# Designing a nanobody against a Rap1a domain protein

The target is a Rap1a immunity protein domain-containing protein from Rhodobacterales.

Target sequence: MIRFLRISLLCGLLGYATAPFAQQISGNELLETCTSDNQVLAGFCVGYIIGYSEGAPWGVALAADNMPAETGTPDVNTLVGKVTGSCVPADASNDQLRDVVIKYMQENPASRHESARALIWRAYAAAFPCG

Starting nanobody, numbered sequentially along the chain: EVQLVESGGGVVQPGGSLRLSCAASGFSLSGLPTYWYRQAAGIERELIARIAYNDYTAYVDSVKGRFTISRDNSENTMYLQMNSLRAEDTGLYYCAKIVTEGLYQFIEIWGQGTLVTVSS

Co-folded model of the target and the binder:
Amino acid sequence: MIRFLRISLLCGLLGYATAPFAQQISGNELLETCTSDNQVLAGFCVGYIIGYSEGAPWGVALAADNMPAETGTPDVNTLVGKVTGSCVPADASNDQLRDVVIKYMQENPASRHESARALIWRAYAAAFPCG
Amino acid sequence: EVQLVESGGGVVQPGGSLRLSCAASGFSLSGLPTYWYRQAAGIERELIARIAYNDYTAYVDSVKGRFTISRDNSENTMYLQMNSLRAEDTGLYYCAKIVTEGLYQFIEIWGQGTLVTVSS
Repeated sequence: MIRFLRISLLCGLLGYATAPFAQQISGNELLETCTSDNQVLAGFCVGYIIGYSEGAPWGVALAADNMPAETGTPDVNTLVGKVTGSCVPADASNDQLRDVVIKYMQENPASRHESARALIWRAYAAAFPCG
Repeated sequence: EVQLVESGGGVVQPGGSLRLSCAASGFSLSGLPTYWYRQAAGIERELIARIAYNDYTAYVDSVKGRFTISRDNSENTMYLQMNSLRAEDTGLYYCAKIVTEGLYQFIEIWGQGTLVTVSS
């Protein structure tokens, strides 16, 4: 009595993209996560975009804080706008920011091979100019 | 819910010393930096001292060497030690803290100020 156990090997290739060094995420890779039906990848998309959005102005503020006082009295919001080229509204929602980034990447296929952070930066500069 | 309260102001003679306190509630002083400003009558507030999250301190030239900013995280209080006071140090002294608003904006939380008068 031989049981034919056909174990269907579900090749669920959770692709471990392993590289010898830390790598930047490309616009193509980010857009793939943003348009995925997979909730884990969709969460990564939002998390990446919001992580950038929190990190960029924070980095500007920290740099200003470690400067001499005679040069370190700029309005931090003015400095963030000048350095990043964008004035993101305080009441912009996470979903709005995600939609702005997705639209930009879809409308600019020629540059999607570039780093995701550069594309987010450009998306915000285009959508939220400082005047 | 977030508040800064200054204390320690008063009347002092030239060459004297004062120590100002800035007590924080509703947030920690160990985050983004905290500032001392002063405002003399009829002019805009001026930054005089800053202490960063990593204890980096910065002073404007007019107070450098005379004033010392410090922070006590166990008391959630910032201090300004003012020595060798001069008549031009007279004014209303404020502490201020930068906090985030949304993702791309910062706001300043201010105390009400404490008056320092340097006169003979």

All structures and binding outcomes here are computed by a model, and none has been measured.

## The CDR3 loop and its neighbors

Candidate 1. What does glycine in place of Tyr104 do in the binder's CDR3? The starting design, our first baseline, has no reliable pose, so the tyrosine's contacts are unknown.

Result: Computed binding is about unchanged, and the baseline stays. The pose remains too uncertain to interpret.

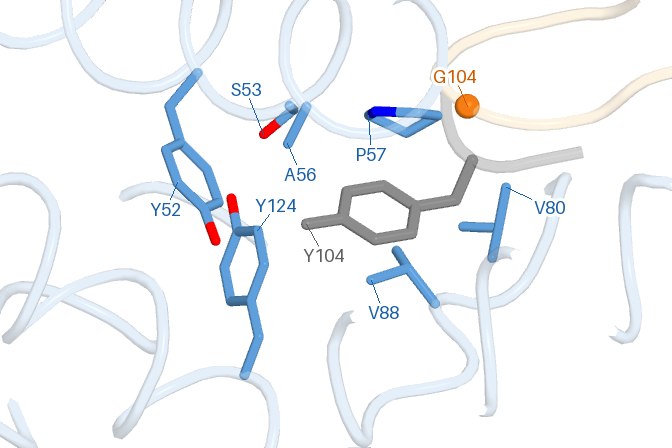
Glycine in place of Tyr104 near target Ser53, Pro57 and Val88, with the old side chain gray, the new residue orange and the target's residues blue. In every panel, a dashed line is a polar contact in that particular model; the discussion ignores those that don't recur across predictions.

Candidate 2. What about threonine in place of the same Tyr104?

Result: It scores about level with the baseline and is not kept. The model can now place the binder, with Thr104 against target Ser53, Pro57 and Val88 and hydrogen-bonded to the Val88 backbone, but these contacts bring no evident advantage.

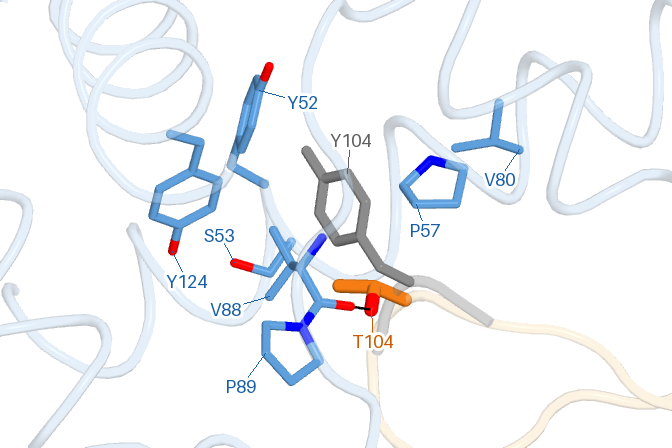
Threonine in place of Tyr104, beside target Ser53, Pro57 and Val88.

Candidate 3. How does the binder fare with aspartate in place of Ile98, a CDR3 residue whose contacts are also unknown?

Result: It is a poorer predicted binder and is dropped. There is no dependable pose to explain this, though a charge may be unwelcome at a hydrophobic position.

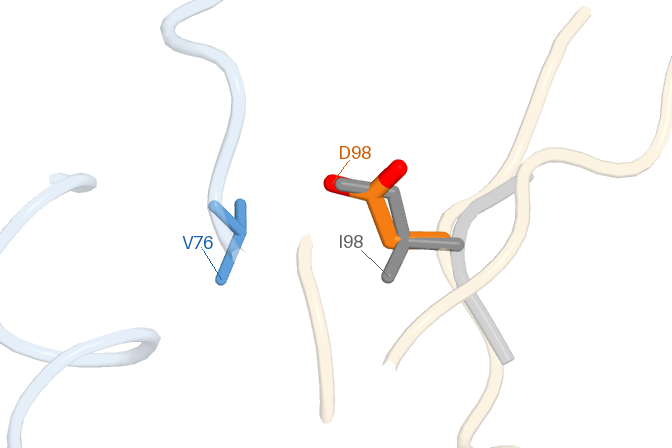
Aspartate in place of Ile98, near target Val76.

Candidate 4. What follows from arginine in place of Leu32 in CDR1 and phenylalanine in place of Arg50 in CDR2, neither with known partners?

Result: Computed binding goes down, and both edits are discarded. The pose is still unresolved, and their effects cannot be separated.

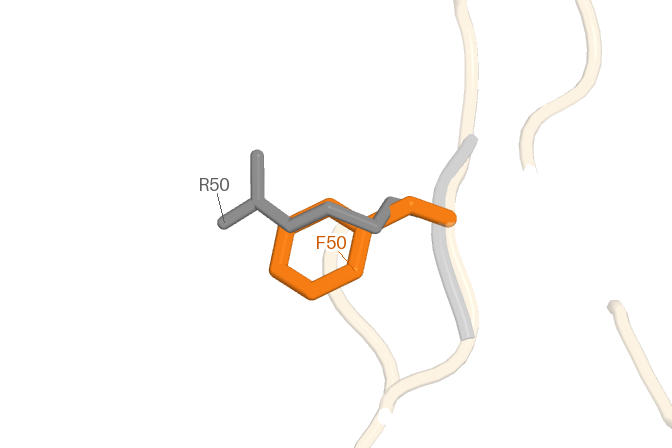
Phenylalanine in place of Arg50, with the old binder laid onto the new pose and no target residue close enough to draw.

## CDR1 and the surrounding surface

Candidate 5. Pro33 in CDR1 likewise has no assigned contacts. What does glycine in its place do?

Result: The design is predicted to bind more tightly and becomes the baseline. It has a defined pose, in which the Gly33 backbone hydrogen-bonds to target Asp65. Proline is rigid and lacks an amide hydrogen, so removing it probably lets the loop make this bond.

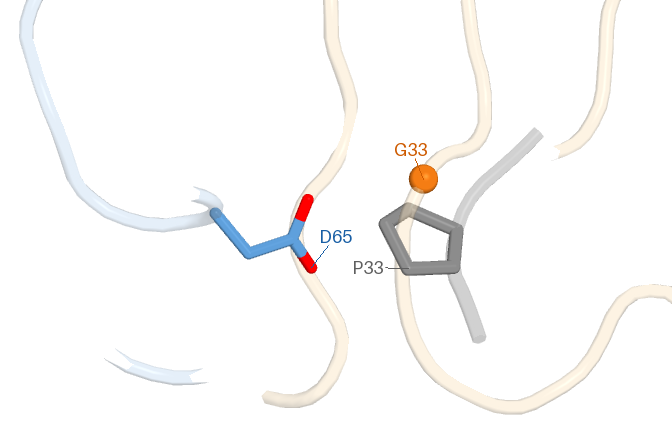
Glycine in place of Pro33, beside target Asp65.

Candidate 6. Binder Leu32 now rests against target Trp58, Ala61, Leu62 and Asp65. Binder Arg50 hydrogen-bonds to the backbone of target Asp65 and Met67, and binder Leu103 touches target Glu54. What happens with asparagine in place of Leu32, leucine in place of Arg50 and tyrosine in place of Leu103?

Result: The candidate scores far below the baseline and is dropped. The pose dissolves, plausibly because hydrophobic packing and hydrogen bonds are removed together, though no single edit can be blamed.

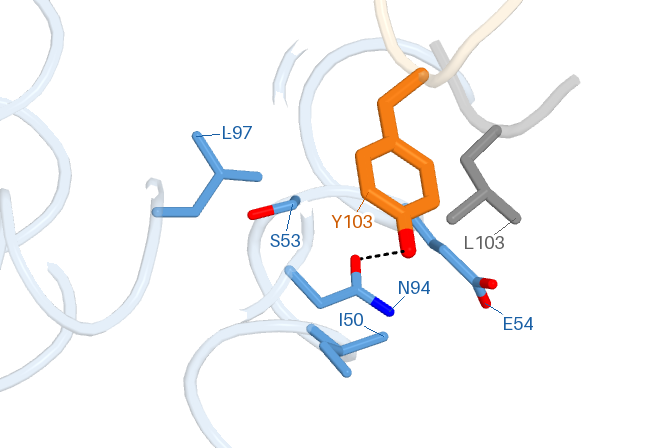
Tyrosine in place of Leu103, near target Ile50, Glu54 and Asn94.

Candidate 7. Binder Tyr35 touches target Thr73, and binder Tyr104 touches target Ser53 and Leu97. What comes of glutamate in place of Tyr35 with valine in place of Tyr104?

Result: By the model, the design is less likely to bind, so the baseline stands. The binder can no longer be placed reliably. Lost aromatic packing or the added charge could be responsible.

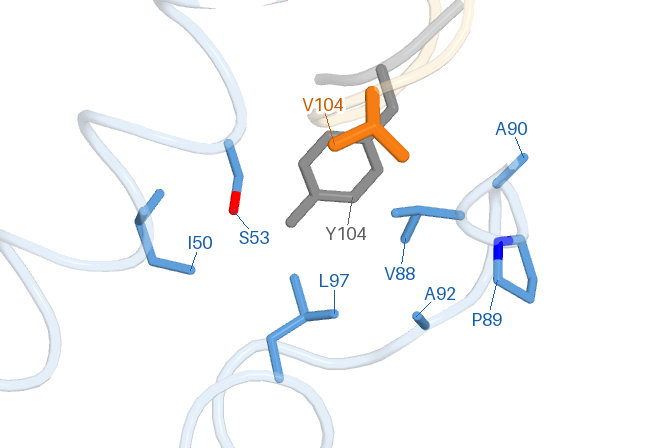
Valine in place of Tyr104, near target Ser53, Val88 and Leu97.

## The tip of CDR3

Candidate 8. Binder Leu103 lies against target Glu54, while binder Gln105 hydrogen-bonds to target Asn77 and touches Ala90. What do arginine in place of Leu103 and histidine in place of Gln105 do?

Result: Computed binding goes up, and both edits join the baseline. Arg103 forms a salt bridge with target Glu54, hydrogen-bonds to Asn94 and touches Ile50, while His105 rests on target Asn77 and Ala90. Elsewhere, binder Arg50 bonds to the backbone of target Pro68, and binder Tyr104 reaches Glu54. Arginine's length and charge may suit this patch, but the credit belongs to the pair.

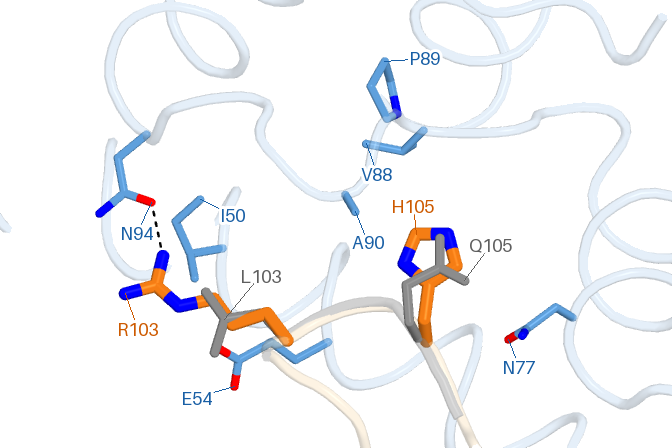
Arginine in place of Leu103 and histidine in place of Gln105, with target Glu54, Asn77, Ala90 and Asn94.

Candidate 9. What is the effect of leucine in place of His105, which sits against target Asn77 and Ala90?

Result: Predicted binding holds about steady, and histidine stays. Leucine only grazes Asn77, and binder Tyr104 loses touch with target Glu54 and Leu97. The histidine's packing therefore seems dispensable.

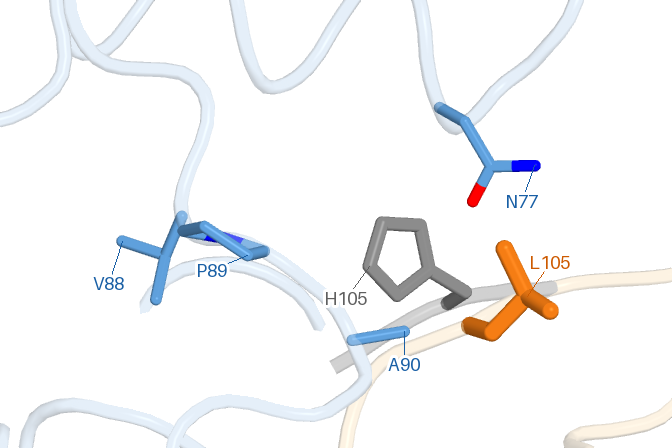
Leucine in place of His105, near target Asn77 and Ala90.

## Around target Asp65

Candidate 10. Binder Gly33 and Tyr53 both hydrogen-bond through their backbones to target Asp65, and the tyrosine also leans on target Leu62 and Asp65. How do alanine in place of Gly33 and tryptophan in place of Tyr53 fare?

Result: They score about the same as the baseline and are not kept. Ala33 retains its bond, while Trp53 retains only its packing. The binder gains contacts with target Thr73, Pro74 and Val76 but loses others with Asn66 and Pro68, a trade that may roughly cancel.

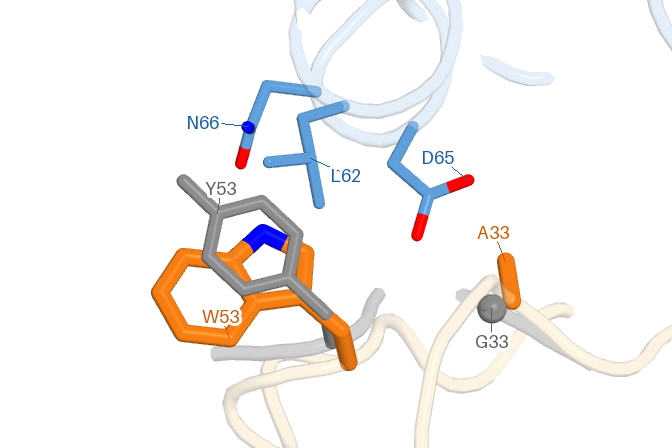
Alanine in place of Gly33 and tryptophan in place of Tyr53, with target Leu62, Asp65 and Asn66.

Candidate 11. What about glutamine in place of Gly33, whose backbone bonds to target Asp65?

Result: The design is predicted to bind more weakly, so glycine stays. Gln33 keeps the bond, touches Asp65 and adds a hydrogen bond to the backbone of target Ala64. These contacts do not explain the decline, though a long side chain may fit awkwardly here.

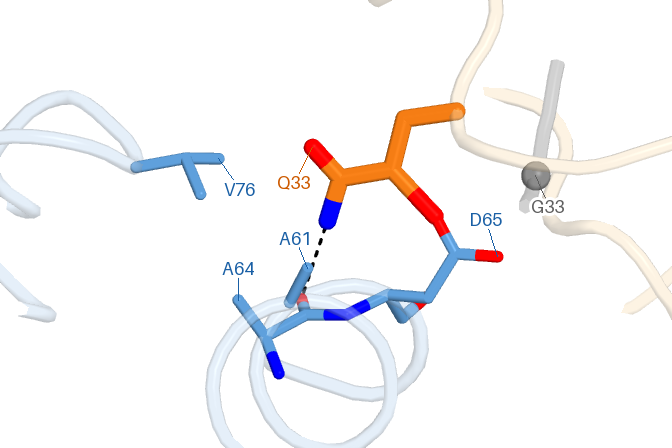
Glutamine in place of Gly33, near target Ala61, Ala64 and Asp65.

Candidate 12. Binder Arg50 lies against target Met67 and hydrogen-bonds to the backbone of Met67 and Pro68. What does isoleucine in its place do?

Result: Computed binding goes down sharply, and arginine stays. This edit alone leaves no reliable pose. Isoleucine's side chain cannot donate hydrogen bonds, which suggests that arginine's bonds to the target backbone anchor the complex.

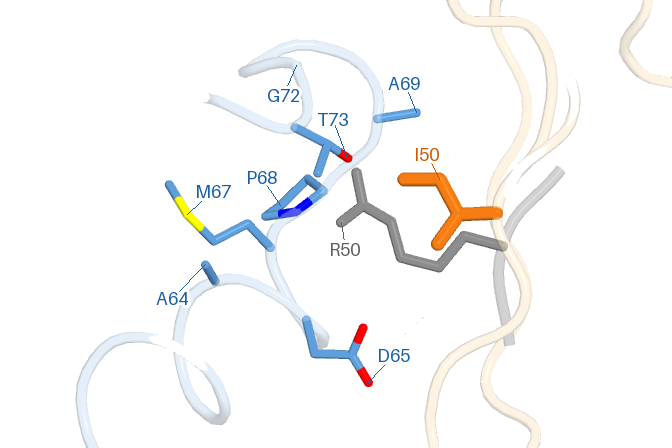
Isoleucine in place of Arg50, near target Asp65, Met67 and Pro68.

## Across the three loops

Candidate 13. Binder Ala52 touches target Asp65, binder Ala58 touches target Ala69, and binder Tyr104 covers target Ser53, Glu54, Val88 and Leu97. What follows from serine in place of each alanine and glycine in place of Tyr104?

Result: This is a better predicted binder and the new baseline. Ser52 still meets Asp65, Ser58 only brushes Ala69, and Gly104 skims target Ser53, Pro57 and Asn77. Contacts also thin out elsewhere, so they do not explain the gain. Glycine might relax the loop, but no edit is isolated here, and glycine alone made no clear difference in candidate 1.

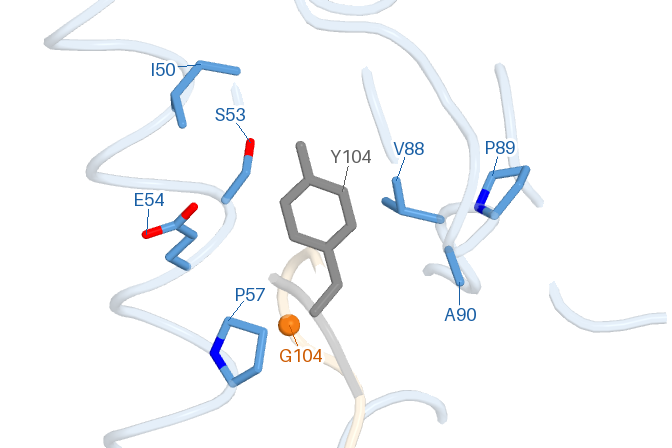
Glycine in place of Tyr104, near target Ser53, Glu54, Pro57 and Val88.

Candidate 14. Binder Arg103 now touches target Ile50 and Leu97 and hydrogen-bonds to Asn94 and the Ala92 backbone. What happens with serine in its place?

Result: Computed binding hardly moves, and the baseline is retained. Ser103 makes only glancing contact with target Ser53 and Glu54. New hydrogen bonds from binder Arg50 and Ser52 to the target's Ala64 backbone and Asn66 may compensate, or Arg103 may matter less than its contacts suggest.

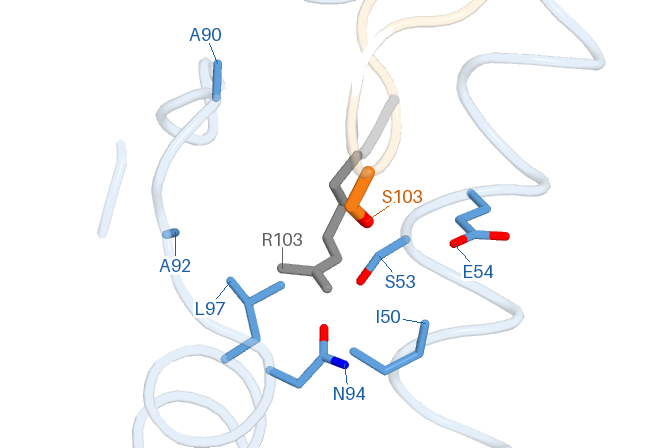
Serine in place of Arg103, near target Ser53, Glu54 and Asn94.

Candidate 15. Binder Leu32 and Tyr53 lie on the target helix around Leu62, while binder Arg50 forms a salt bridge with target Asp65 and bonds to the backbone of Asp65 and Met67. What comes of tryptophan in place of Leu32, glutamine in place of Arg50 and aspartate in place of Tyr53?

Result: The candidate scores below the baseline and is dropped. Trp32 keeps leucine's partners, Gln50 keeps the backbone bonds without the salt bridge, and Asp53 scarcely reaches Asp65. Some contacts with target Gly72 and Thr73 vanish as others form with Ala69, Glu70 and Asn77. Removing a positive charge and adding a negative one near Asp65 is a plausible cause, although the edits are confounded.

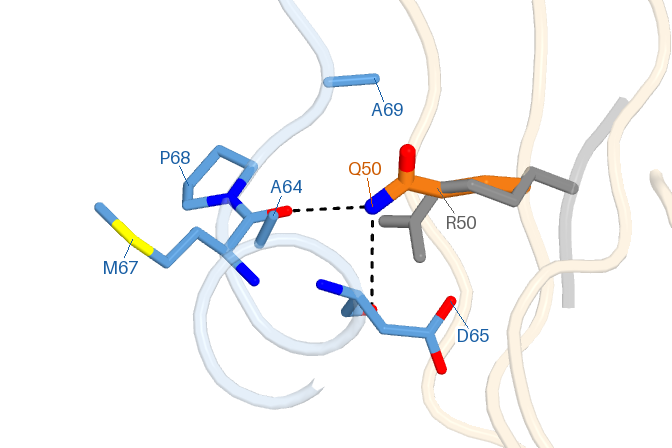
Glutamine in place of Arg50, near target Asp65, Met67 and Ala69.

Candidate 16. With binder Arg50 holding target Asp65 and Met67, and binder Arg103 bonded to target Ala92 and Asn94, what do aspartate in place of Arg50 and tyrosine in place of Arg103 do?

Result: The design is a poorer predicted binder, and both arginines stay. Tyr103 keeps the Asn94 bond and lies along target Ile50, Ser53, Glu54 and Leu97, but Asp50 only grazes target Met67 and Ala69. Given candidates 12 and 14, losing Arg50 is the likelier cause.

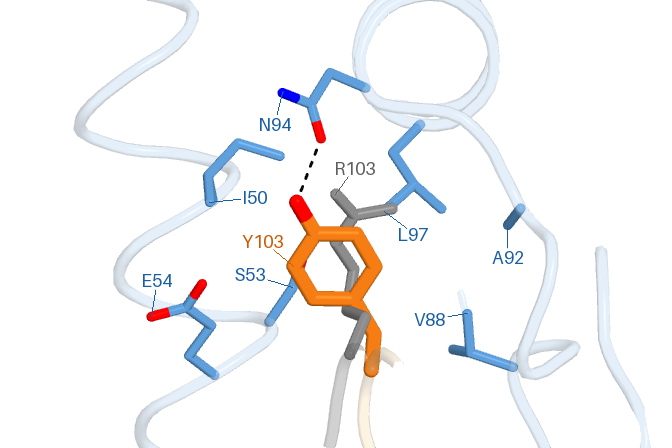
Tyrosine in place of Arg103, with target Ile50, Glu54, Asn94 and Leu97.

Candidate 17. What is the effect of leucine in place of Ile98, which touches target Thr73 and Val76?

Result: Computed binding goes up, and the edit is kept. Leu98 touches only Val76, while binder Arg50 gains a bond to the backbone of target Ala64 and packing against Asp65 and Ala69. The differently branched side chain may let the neighboring surface settle closer.

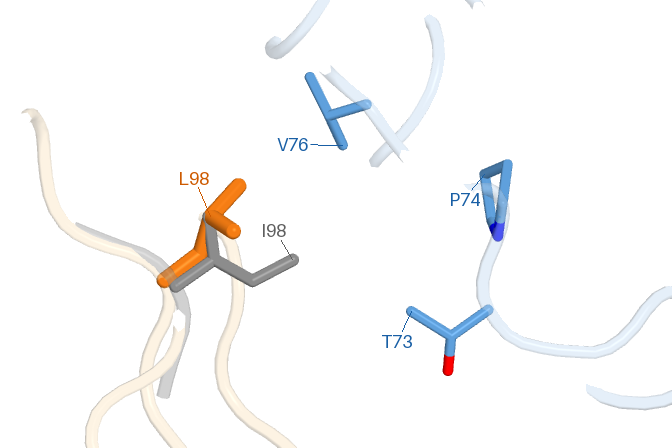
Leucine in place of Ile98, near target Thr73, Pro74 and Val76.

## The whole interface

Candidate 17 is the best design overall and a far better predicted binder than the start, with a moderately confident modelled interface. It carries forward Gly33, Ser52, Ser58, Leu98, Arg103, Gly104 and His105.

Final sequence: EVQLVESGGGVVQPGGSLRLSCAASGFSLSGLGTYWYRQAAGIERELIARISYNDYTSYVDSVKGRFTISRDNSENTMYLQMNSLRAEDTGLYYCAKLVTEGRGHFIEIWGQGTLVTVSS

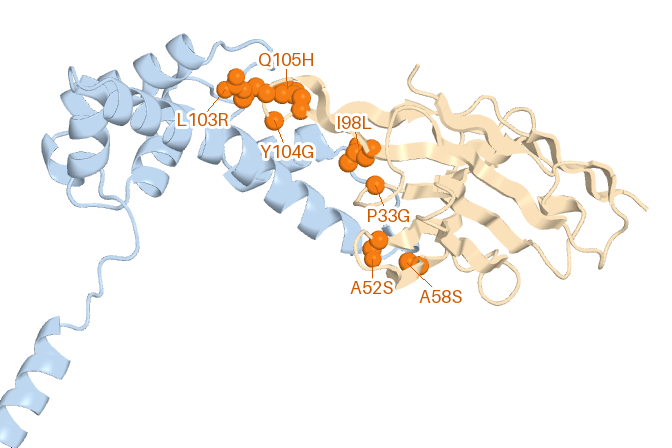
The final complex, with the target pale blue, the binder pale orange and side chains that differ from the start as orange spheres.

The predictions favor a binder anchored around target Asp65. At binder position 50 they favor arginine, whose long, positive side chain reaches both that acid and the nearby backbone. Every candidate that replaced it scored below its baseline. Position 33 suits a small residue with a free backbone amide: glycine, or possibly alanine.

Hydrophobic packing surrounds this anchor. Binder Leu32, Tyr53 and Phe106 cover the target helix bearing Trp58, Ala61 and Leu62, and binder Leu98 meets target Val76. Binder Tyr35, Tyr37 and Leu47 hold the target loop at Thr73. Binder positions 103 to 105 appear more permissive and do not demand bulk.

The predictions argue against proline or glutamine at position 33, aspartate at 98 and any tested replacement for Arg50. Less certainly, they also disfavor adding negative charge near target Asp65.